Tuning a minibinder against Protein Smg homolog

The target is Protein Smg homolog: MFDILVYLFENYYTPQACPAADVLAKRLAAAGFEHEDIDDALGWLYGLAETTERCVDLAQAPSSGIRIYTDSEYQQLGTESIGFIAFLESAGVLPAPLREIVIDRALAAPETPVSLAKTKIIALMVLWSQEAEIDNLVLEELLDDDGARRLH

The starting design is a 63-residue minibinder: SPREERMLRFLDSLQAIILLAKAGNYDAAIRVAERALETATPRQRPILRRMRRALRRKKARSQ

Here is the predicted structure of the unmutated complex.
């Protein structure tokens, strides 16, 4: 799965540049990926689109505190992945709606607990799916926007 | 996979740049960006170039 996600990032500048799912599956097979891995990746990407629609609609209340994780989330994500997500959030790279998408998609990954390495790739793919300029998010929050208020 | 490993090196470089910039160590952050550019893919290269430029601007303003 993850090898395909990296391939998509490297070969398609935006999700809109991707062909339709059936054409994409044929291109991935021609690139040498196994059908089982292609199915896993496409299924994961379908879930990403669905979660994105849900979380965008719910992104209305400002967060005033640290995200509280359930026992199940700790077990499935692991402390390293949770720490990395919190780091991206504190760095301003990952607004609360995108954080929730990253968590949801990490919980959908085929391994438990999801490794830190895979969590980094998931976060990249979430940002890619939003057409987020990774460098713009980092630069606006950390380097050039001294007027931004961080509540906590 | 080799593709995943190359991507993880890039992501680790981005994380290091963020950490160093937050600590105010713009010189080290710029060096990380320059090292990462040596092995950057065509997709990664513009990201690293823009970060390096902004780090240089922030360094100039903080001194």

Nothing here is measured: the structures are computed, and every effect on binding is a judgment drawn from how a structure prediction model rates the interface.

Trial 1. The replacements are Q15E+K22L, both in the binder's first helix. Gln15 rests on the target's Phe84 and Phe87 and hydrogen-bonds to its Lys120, while Lys22 only grazes target Ser90 and Ala91. The pair ranks about level with the starting design, which remains the working design. Glu15 keeps the aromatic contacts and forms a salt bridge with Lys120, and Leu22 settles against Ala91. However, binder Glu4 loses its salt bridge to target Lys118, so gains and losses may simply cancel.

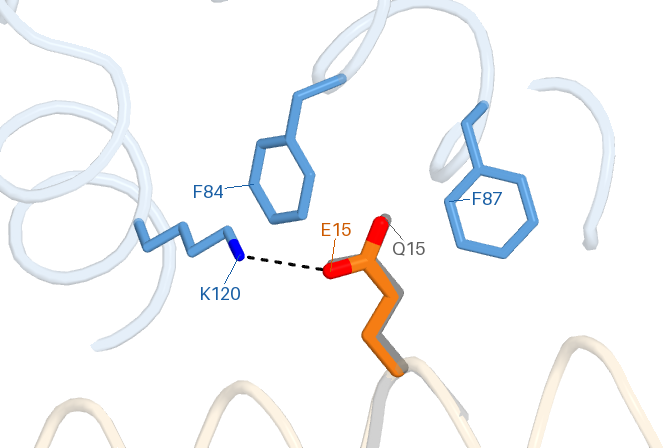
Q15E is shown with the old side chain in gray, the new one in orange, and target residues Phe84, Phe87 and Lys120 in blue. Only one of the repeated predictions is pictured each time, with dashes for its possible hydrogen bonds; only those that persist from model to model count as bonds in the text.

Trial 2. In L8V+A54K, the binder gives up Leu8, which lies against target Ala117 and Ile121 from helix 1, and Ala54, which touches target Leu139 from helix 3. The modelled interaction gets stronger, and this becomes the working design. Val8 keeps the leucine's partners. Lys54 still meets Leu139, and adds a salt bridge to target Asp135 and a hydrogen bond to Asn136. A long, positive side chain suits that acidic stretch and is the likelier contributor, though neither replacement is tested alone.

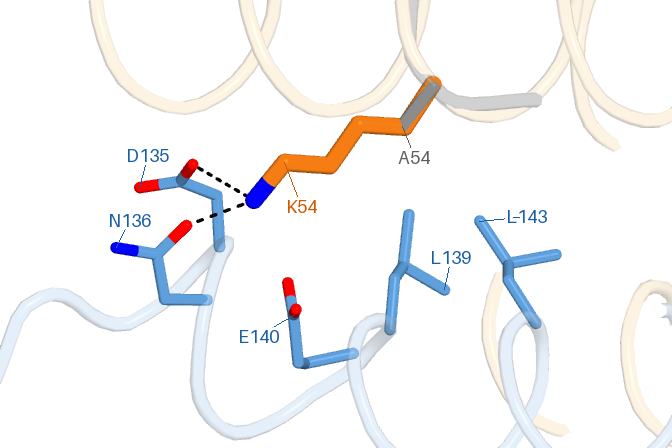
A54K is shown with target Asp135, Asn136, Leu139, Glu140 and Leu143.

Trial 3. L11V shortens a helix 1 residue that sits against the target's Lys120, Ile121 and Leu124. The result is a predicted gain, and Val11 joins Val8 and Lys54 in the working design. The valine trades Ile121 for target Phe84. Binder Phe10 now reaches Leu124 and binder Ile18 reaches target Val93, although binder Gln15 loses its hydrogen bond to Lys120. A smaller hydrophobic side chain probably lets the helix seat more snugly.

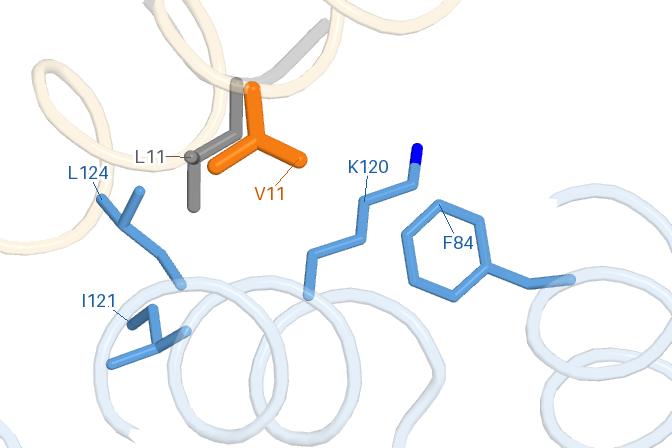
L11V is shown with target Phe84, Lys120, Ile121 and Leu124.

Trial 4. V8T puts a hydroxyl in place of a methyl where binder Val8 touches target Ala117 and Ile121. The ranking hardly moves, and the valine stays. Thr8 holds on to Ala117 but not Ile121, which suggests that a little polarity is affordable here.

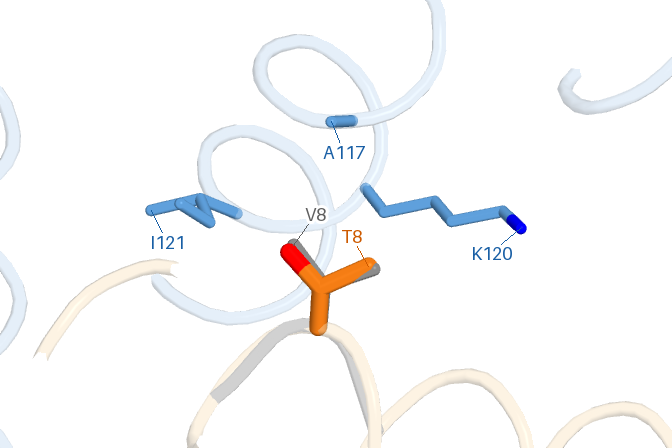
V8T is shown with target Ala117, Lys120 and Ile121.

Trial 5. L55Y changes a helix 3 leucine that nestles against target Leu139 and Leu143. The design ranks far lower, so the leucine is kept. Tyr55 finds no lasting partner, and on helix 1, binder Ala21 and Lys22 come away from target Leu142. The rigid, polar-tipped ring probably fits poorly among the leucines and unsettles the neighboring helix too.

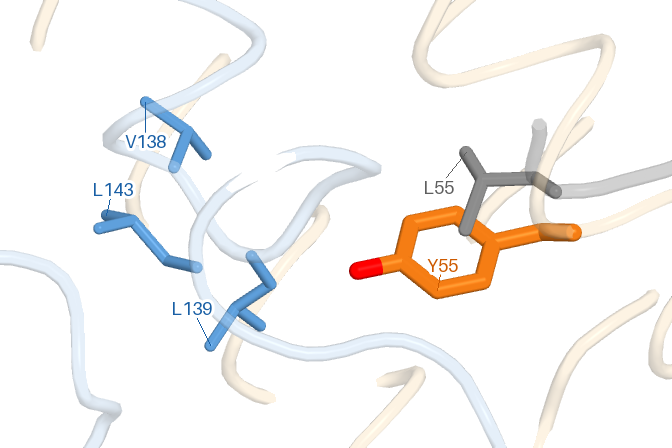
L55Y is shown with target Val138, Leu139 and Leu143.

Trial 6. I17M+R43L pairs a helix 1 position with one in the loop before helix 3. Binder Ile17 only brushes target Leu139, whereas Arg43 lies across target Phe9, Glu10 and Tyr13 and hydrogen-bonds to the Tyr13 backbone. A large predicted loss follows, and both are dropped. Met17 makes no consistent contact, and Leu43 keeps Glu10 and Tyr13 but loses Phe9 and the hydrogen bond. The loop change looks more disruptive, since leucine's side chain cannot bond to a backbone, but the pair cannot be separated.

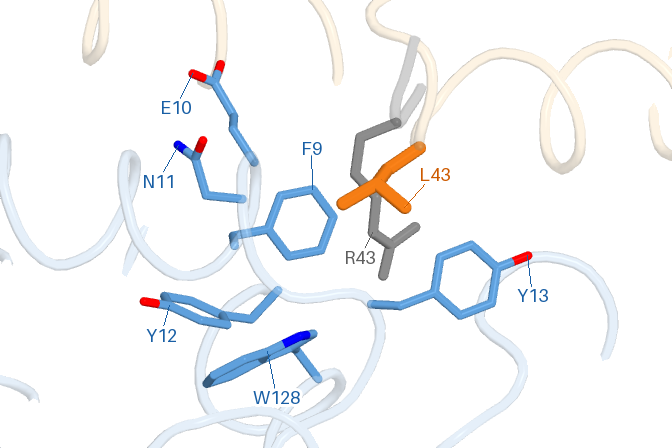
R43L is shown with target Phe9, Glu10, Asn11, Tyr12, Tyr13 and Trp128.

Trial 7. R3M removes a charge near the start of helix 1, where binder Arg3 leans on target Val6 and Tyr7. Predicted binding is essentially unchanged, and Arg3 remains. Met3 covers the same residues and also touches target Asp3. The long nonpolar stretch that both side chains share seems to be enough.

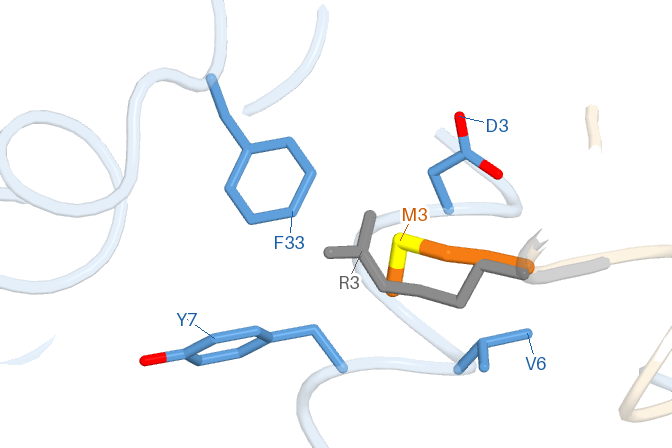
R3M is shown with target Asp3, Val6, Tyr7 and Phe33.

Trial 8. R43N replaces only the binder's loop arginine, with its hold on target Phe9, Glu10 and Tyr13. The modelled interaction gets much weaker, and the replacement is discarded. Asn43 still touches Phe9 and Tyr13 and hydrogen-bonds to the backbone of target Phe9 and Tyr12. Far away, though, binder Ile18, Ala21 and Lys22 all lose contacts. The shorter side chain may draw the loop in and tilt the binder.

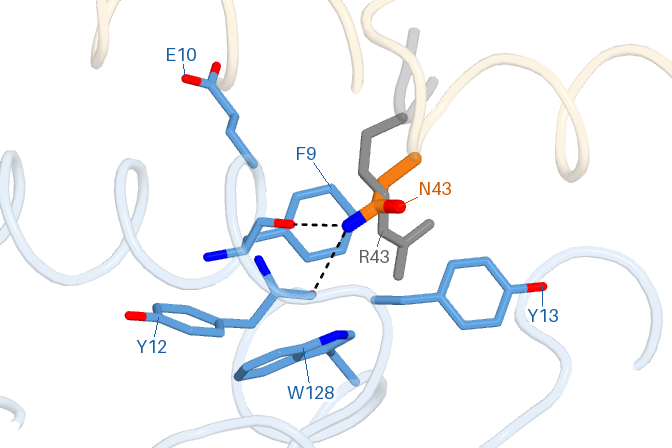
R43N is shown with target Phe9, Glu10, Tyr12, Tyr13 and Trp128.

Trial 9. K22L returns, this time alone. In the working design, binder Lys22 hydrogen-bonds to target Ser90 and rests on Leu142. The two versions rank about equally, so the lysine stays. Leu22 touches target Phe87 and Leu142, and this hydrophobic contact plausibly makes up for the missing hydrogen bond.

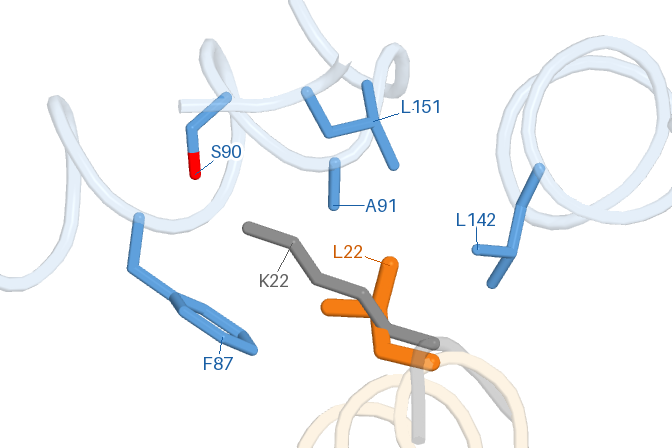
K22L is shown with target Phe87, Ser90, Ala91, Leu142 and Leu151.

Trial 10. R50N concerns a helix 3 arginine that forms salt bridges with target Glu133 and Asp135. There is no clear predicted gain or loss, and Arg50 is retained. Asn50 gives up the salt bridges but still touches Asp135 and hydrogen-bonds to it. A neutral polar group may suffice because binder Lys54 also supplies a positive charge beside Asp135.

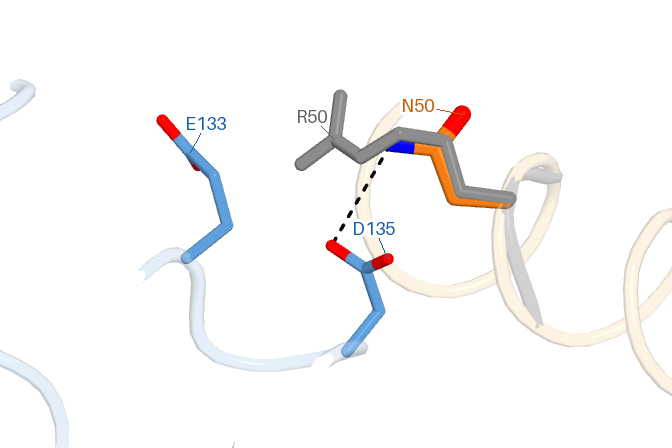
R50N is shown with target Glu133 and Asp135.

Trial 11. I47L moves the branch point of a helix 3 side chain that sits on target Ile134. This design ranks well below the working design and is set aside. Leu47 touches both Ile134 and Asp135, while binder Met51 loses Asp135 and binder Lys22 loses its bond to target Ser90. The local contacts do not explain so large a drop; isoleucine's exact shape may set how the helix rests on the target.

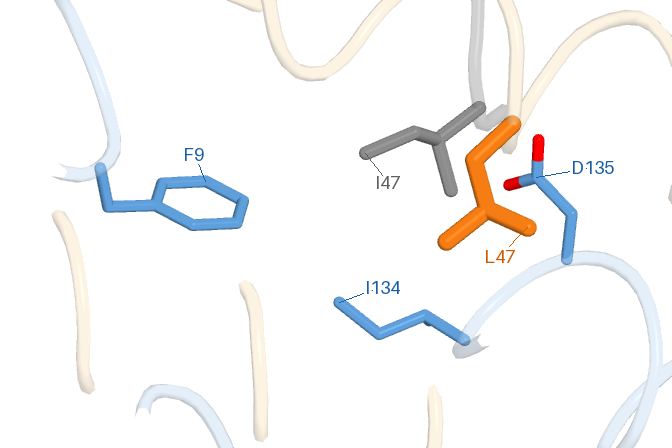
I47L is shown with target Phe9, Ile134 and Asp135.

Trial 12. Q15K brings a positive charge to the helix 1 position where glutamine lies over target Phe84 and Phe87. The ranking holds steady, and Gln15 is kept. Lys15 covers the same rings. Together with the glutamate in trial 1, this suggests that the side chain's carbon stem matters more than the charge at its tip.

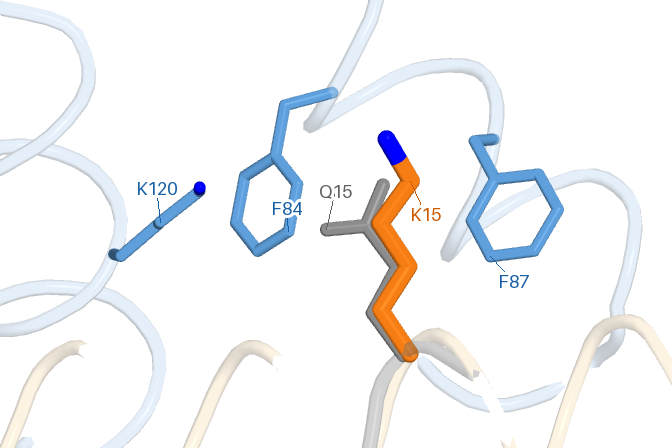
Q15K is shown with target Phe84, Phe87 and Lys120.

Trial 13. L55H places a smaller ring than tyrosine's where binder Leu55 meets target Leu139 and Leu143. The predicted loss is large, and the working design stands. His55 has no stable contact with the target, the binder shifts position, and its Ile18 leaves target Val93 and Val138. As with tyrosine, a flat, partly polar ring appears to be a poor match for this aliphatic patch.

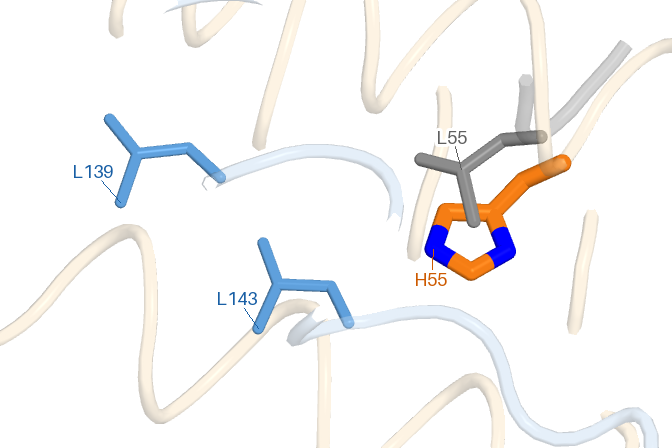
L55H is shown with target Leu139 and Leu143.

Trial 14. R43S puts a very short side chain in the binder's loop, where the arginine spans target Phe9, Glu10 and Tyr13. It ranks lower, though by less than the asparagine, and is not adopted. Ser43 touches Phe9 and Glu10 and hydrogen-bonds to their backbone, but misses Tyr13. The same distant helix 1 contacts disappear as in trial 8, again suggesting that a short residue here alters how the binder sits.

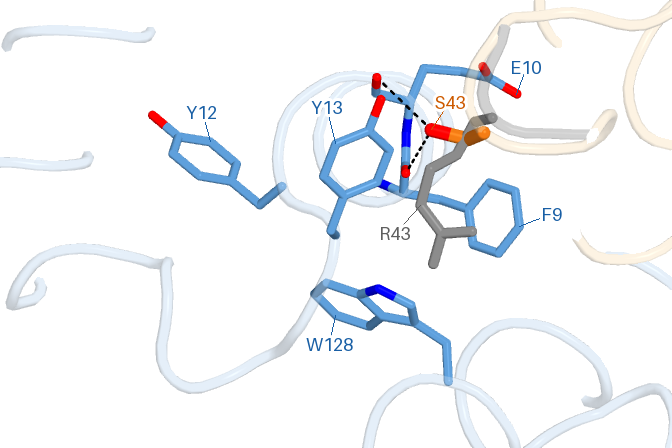
R43S is shown with target Phe9, Glu10, Tyr12, Tyr13 and Trp128.

Trial 15. V11N+K22M alters helix 1 at Val11, which is tucked against target Phe84, Lys120 and Leu124, and at Lys22, which contacts target Ser90 and Leu142. The pair ranks far lower and is not carried forward. The binder can no longer be placed reliably, so there are no new contacts to read. Because position 22 accepts leucine, suspicion falls on the polar Asn11 in a largely hydrophobic site, though it is not tested alone.

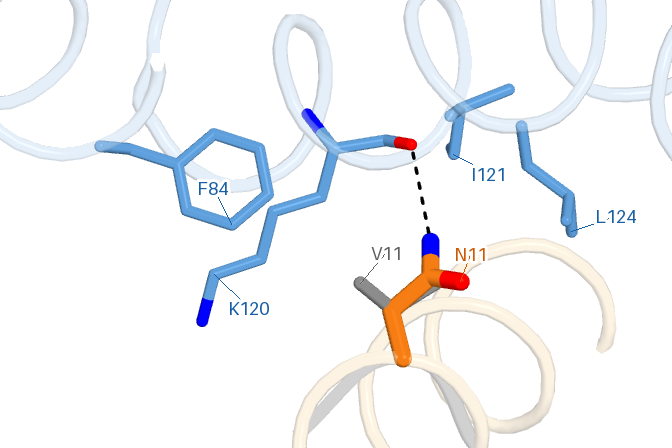
V11N is shown with target Phe84, Lys120, Ile121 and Leu124.

Trial 16. I47Y sets an aromatic ring where binder Ile47 touches target Ile134. The modelled interaction weakens sharply, so the isoleucine stays. Tyr47 meets Ile134 and Asp135, and nearby binder Arg50 loses its salt bridge to target Glu133. Bulk alone cannot be the explanation, since leucine also fares badly, and a preference for isoleucine's compact, beta-branched shape would fit both.

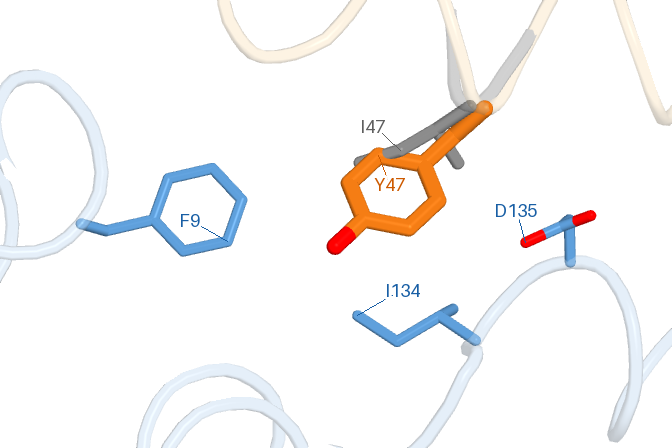
I47Y is shown with target Phe9, Ile134 and Asp135.

Trial 17. R43H substitutes an imidazole ring for the binder arginine that covers target Phe9, Glu10 and Tyr13. It ranks on a par with the working design, which keeps Arg43. His43 touches Phe9 and Tyr13 and hydrogen-bonds to the Phe9 backbone, with helix 1 holding its contacts. A sizeable, flat hydrogen-bond donor may be what this site favors, although asparagine makes similar local contacts, so those alone do not explain the difference.

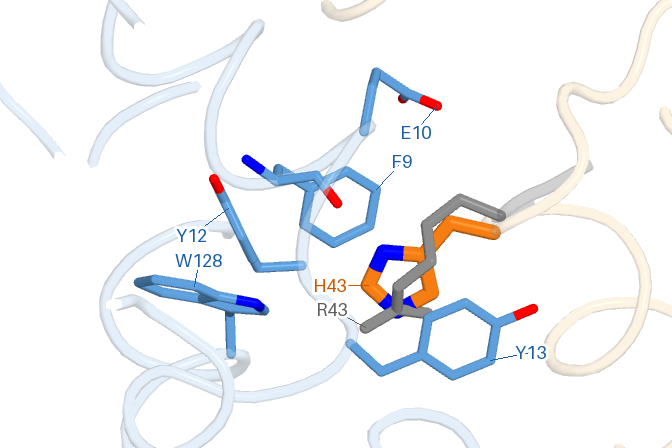
R43H is shown with target Phe9, Glu10, Tyr12, Tyr13 and Trp128.

Trial 18. A21Y+R43L changes the binder's Ala21, on helix 1 against target Leu142, and its loop arginine on target Phe9, Glu10 and Tyr13. The combination brings a heavy predicted loss, and neither is kept. Tyr21 lands on target Leu139 instead, and binder Lys22 loses both its partners. Leu43 again lacks Phe9 and the backbone bond. It is common to this trial and trial 6, which makes it suspect, but crowding by the tyrosine could also contribute.

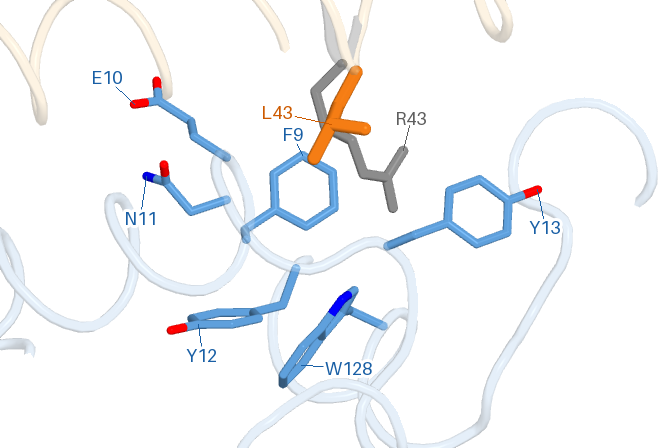
R43L is shown with target Phe9, Glu10, Asn11, Tyr12, Tyr13 and Trp128.

Trial 19. T41I removes the hydroxyl of a binder loop threonine that touches and hydrogen-bonds to target Glu10. The modelled interaction is about as strong as before, and Thr41 remains. Ile41 still touches Glu10 without bonding to it, and binder Gln44 loses its bond too. Binder Arg3 and Arg6 form salt bridges with that glutamate instead, which probably compensates.

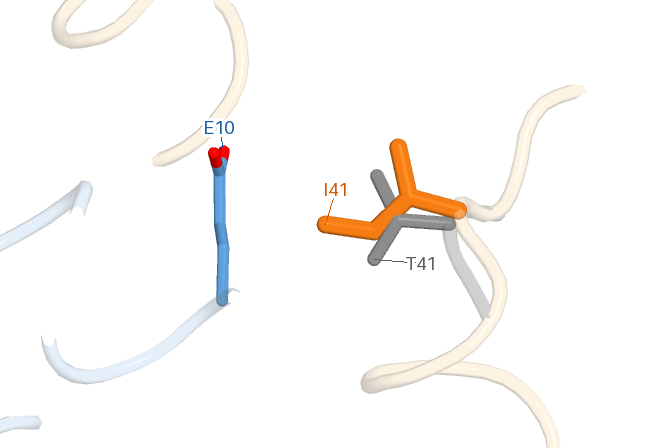
T41I is shown with target Glu10.

The best design overall comes from trial 3 and carries L8V+L11V+A54K. It ranks far higher than the start, and its interface is predicted with confidence.

Its sequence is: SPREERMVRFVDSLQAIILLAKAGNYDAAIRVAERALETATPRQRPILRRMRRKLRRKKARSQ

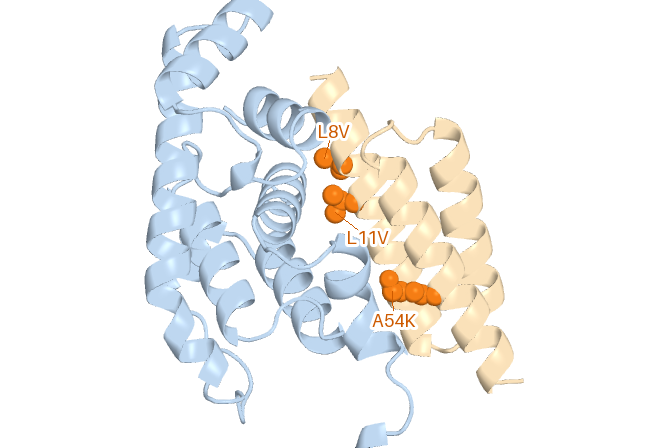
The whole final complex has the target in pale blue, the binder in pale orange, and the side chains that differ from the start as orange spheres.

For this target, the predictions favor a hydrophobic face on the binder's first helix, with a compact valine at position 11 against target Phe84, Lys120 and Leu124. Binder Met7 and Ile18 extend that face, though neither is varied. On helix 3 they favor isoleucine at 47 against target Ile134 and leucine at 55 against target Leu139 and Leu143. Lysine at 54, facing target Asp135, is favored in combination with valine at 8. Loop position 43 does best with arginine or histidine, which lie on target Phe9 and Tyr13 while bonding to the backbone.

Binder positions 3, 8, 15, 22, 41 and 50 tolerate the alternatives tried, and several of their polar contacts appear exchangeable. The predictions argue against polar rings at 55, leucine or tyrosine at 47, and short polar residues at 43. Leucine at 43, asparagine at 11 and tyrosine at 21 are probably best avoided too, though the evidence for those comes only from paired replacements.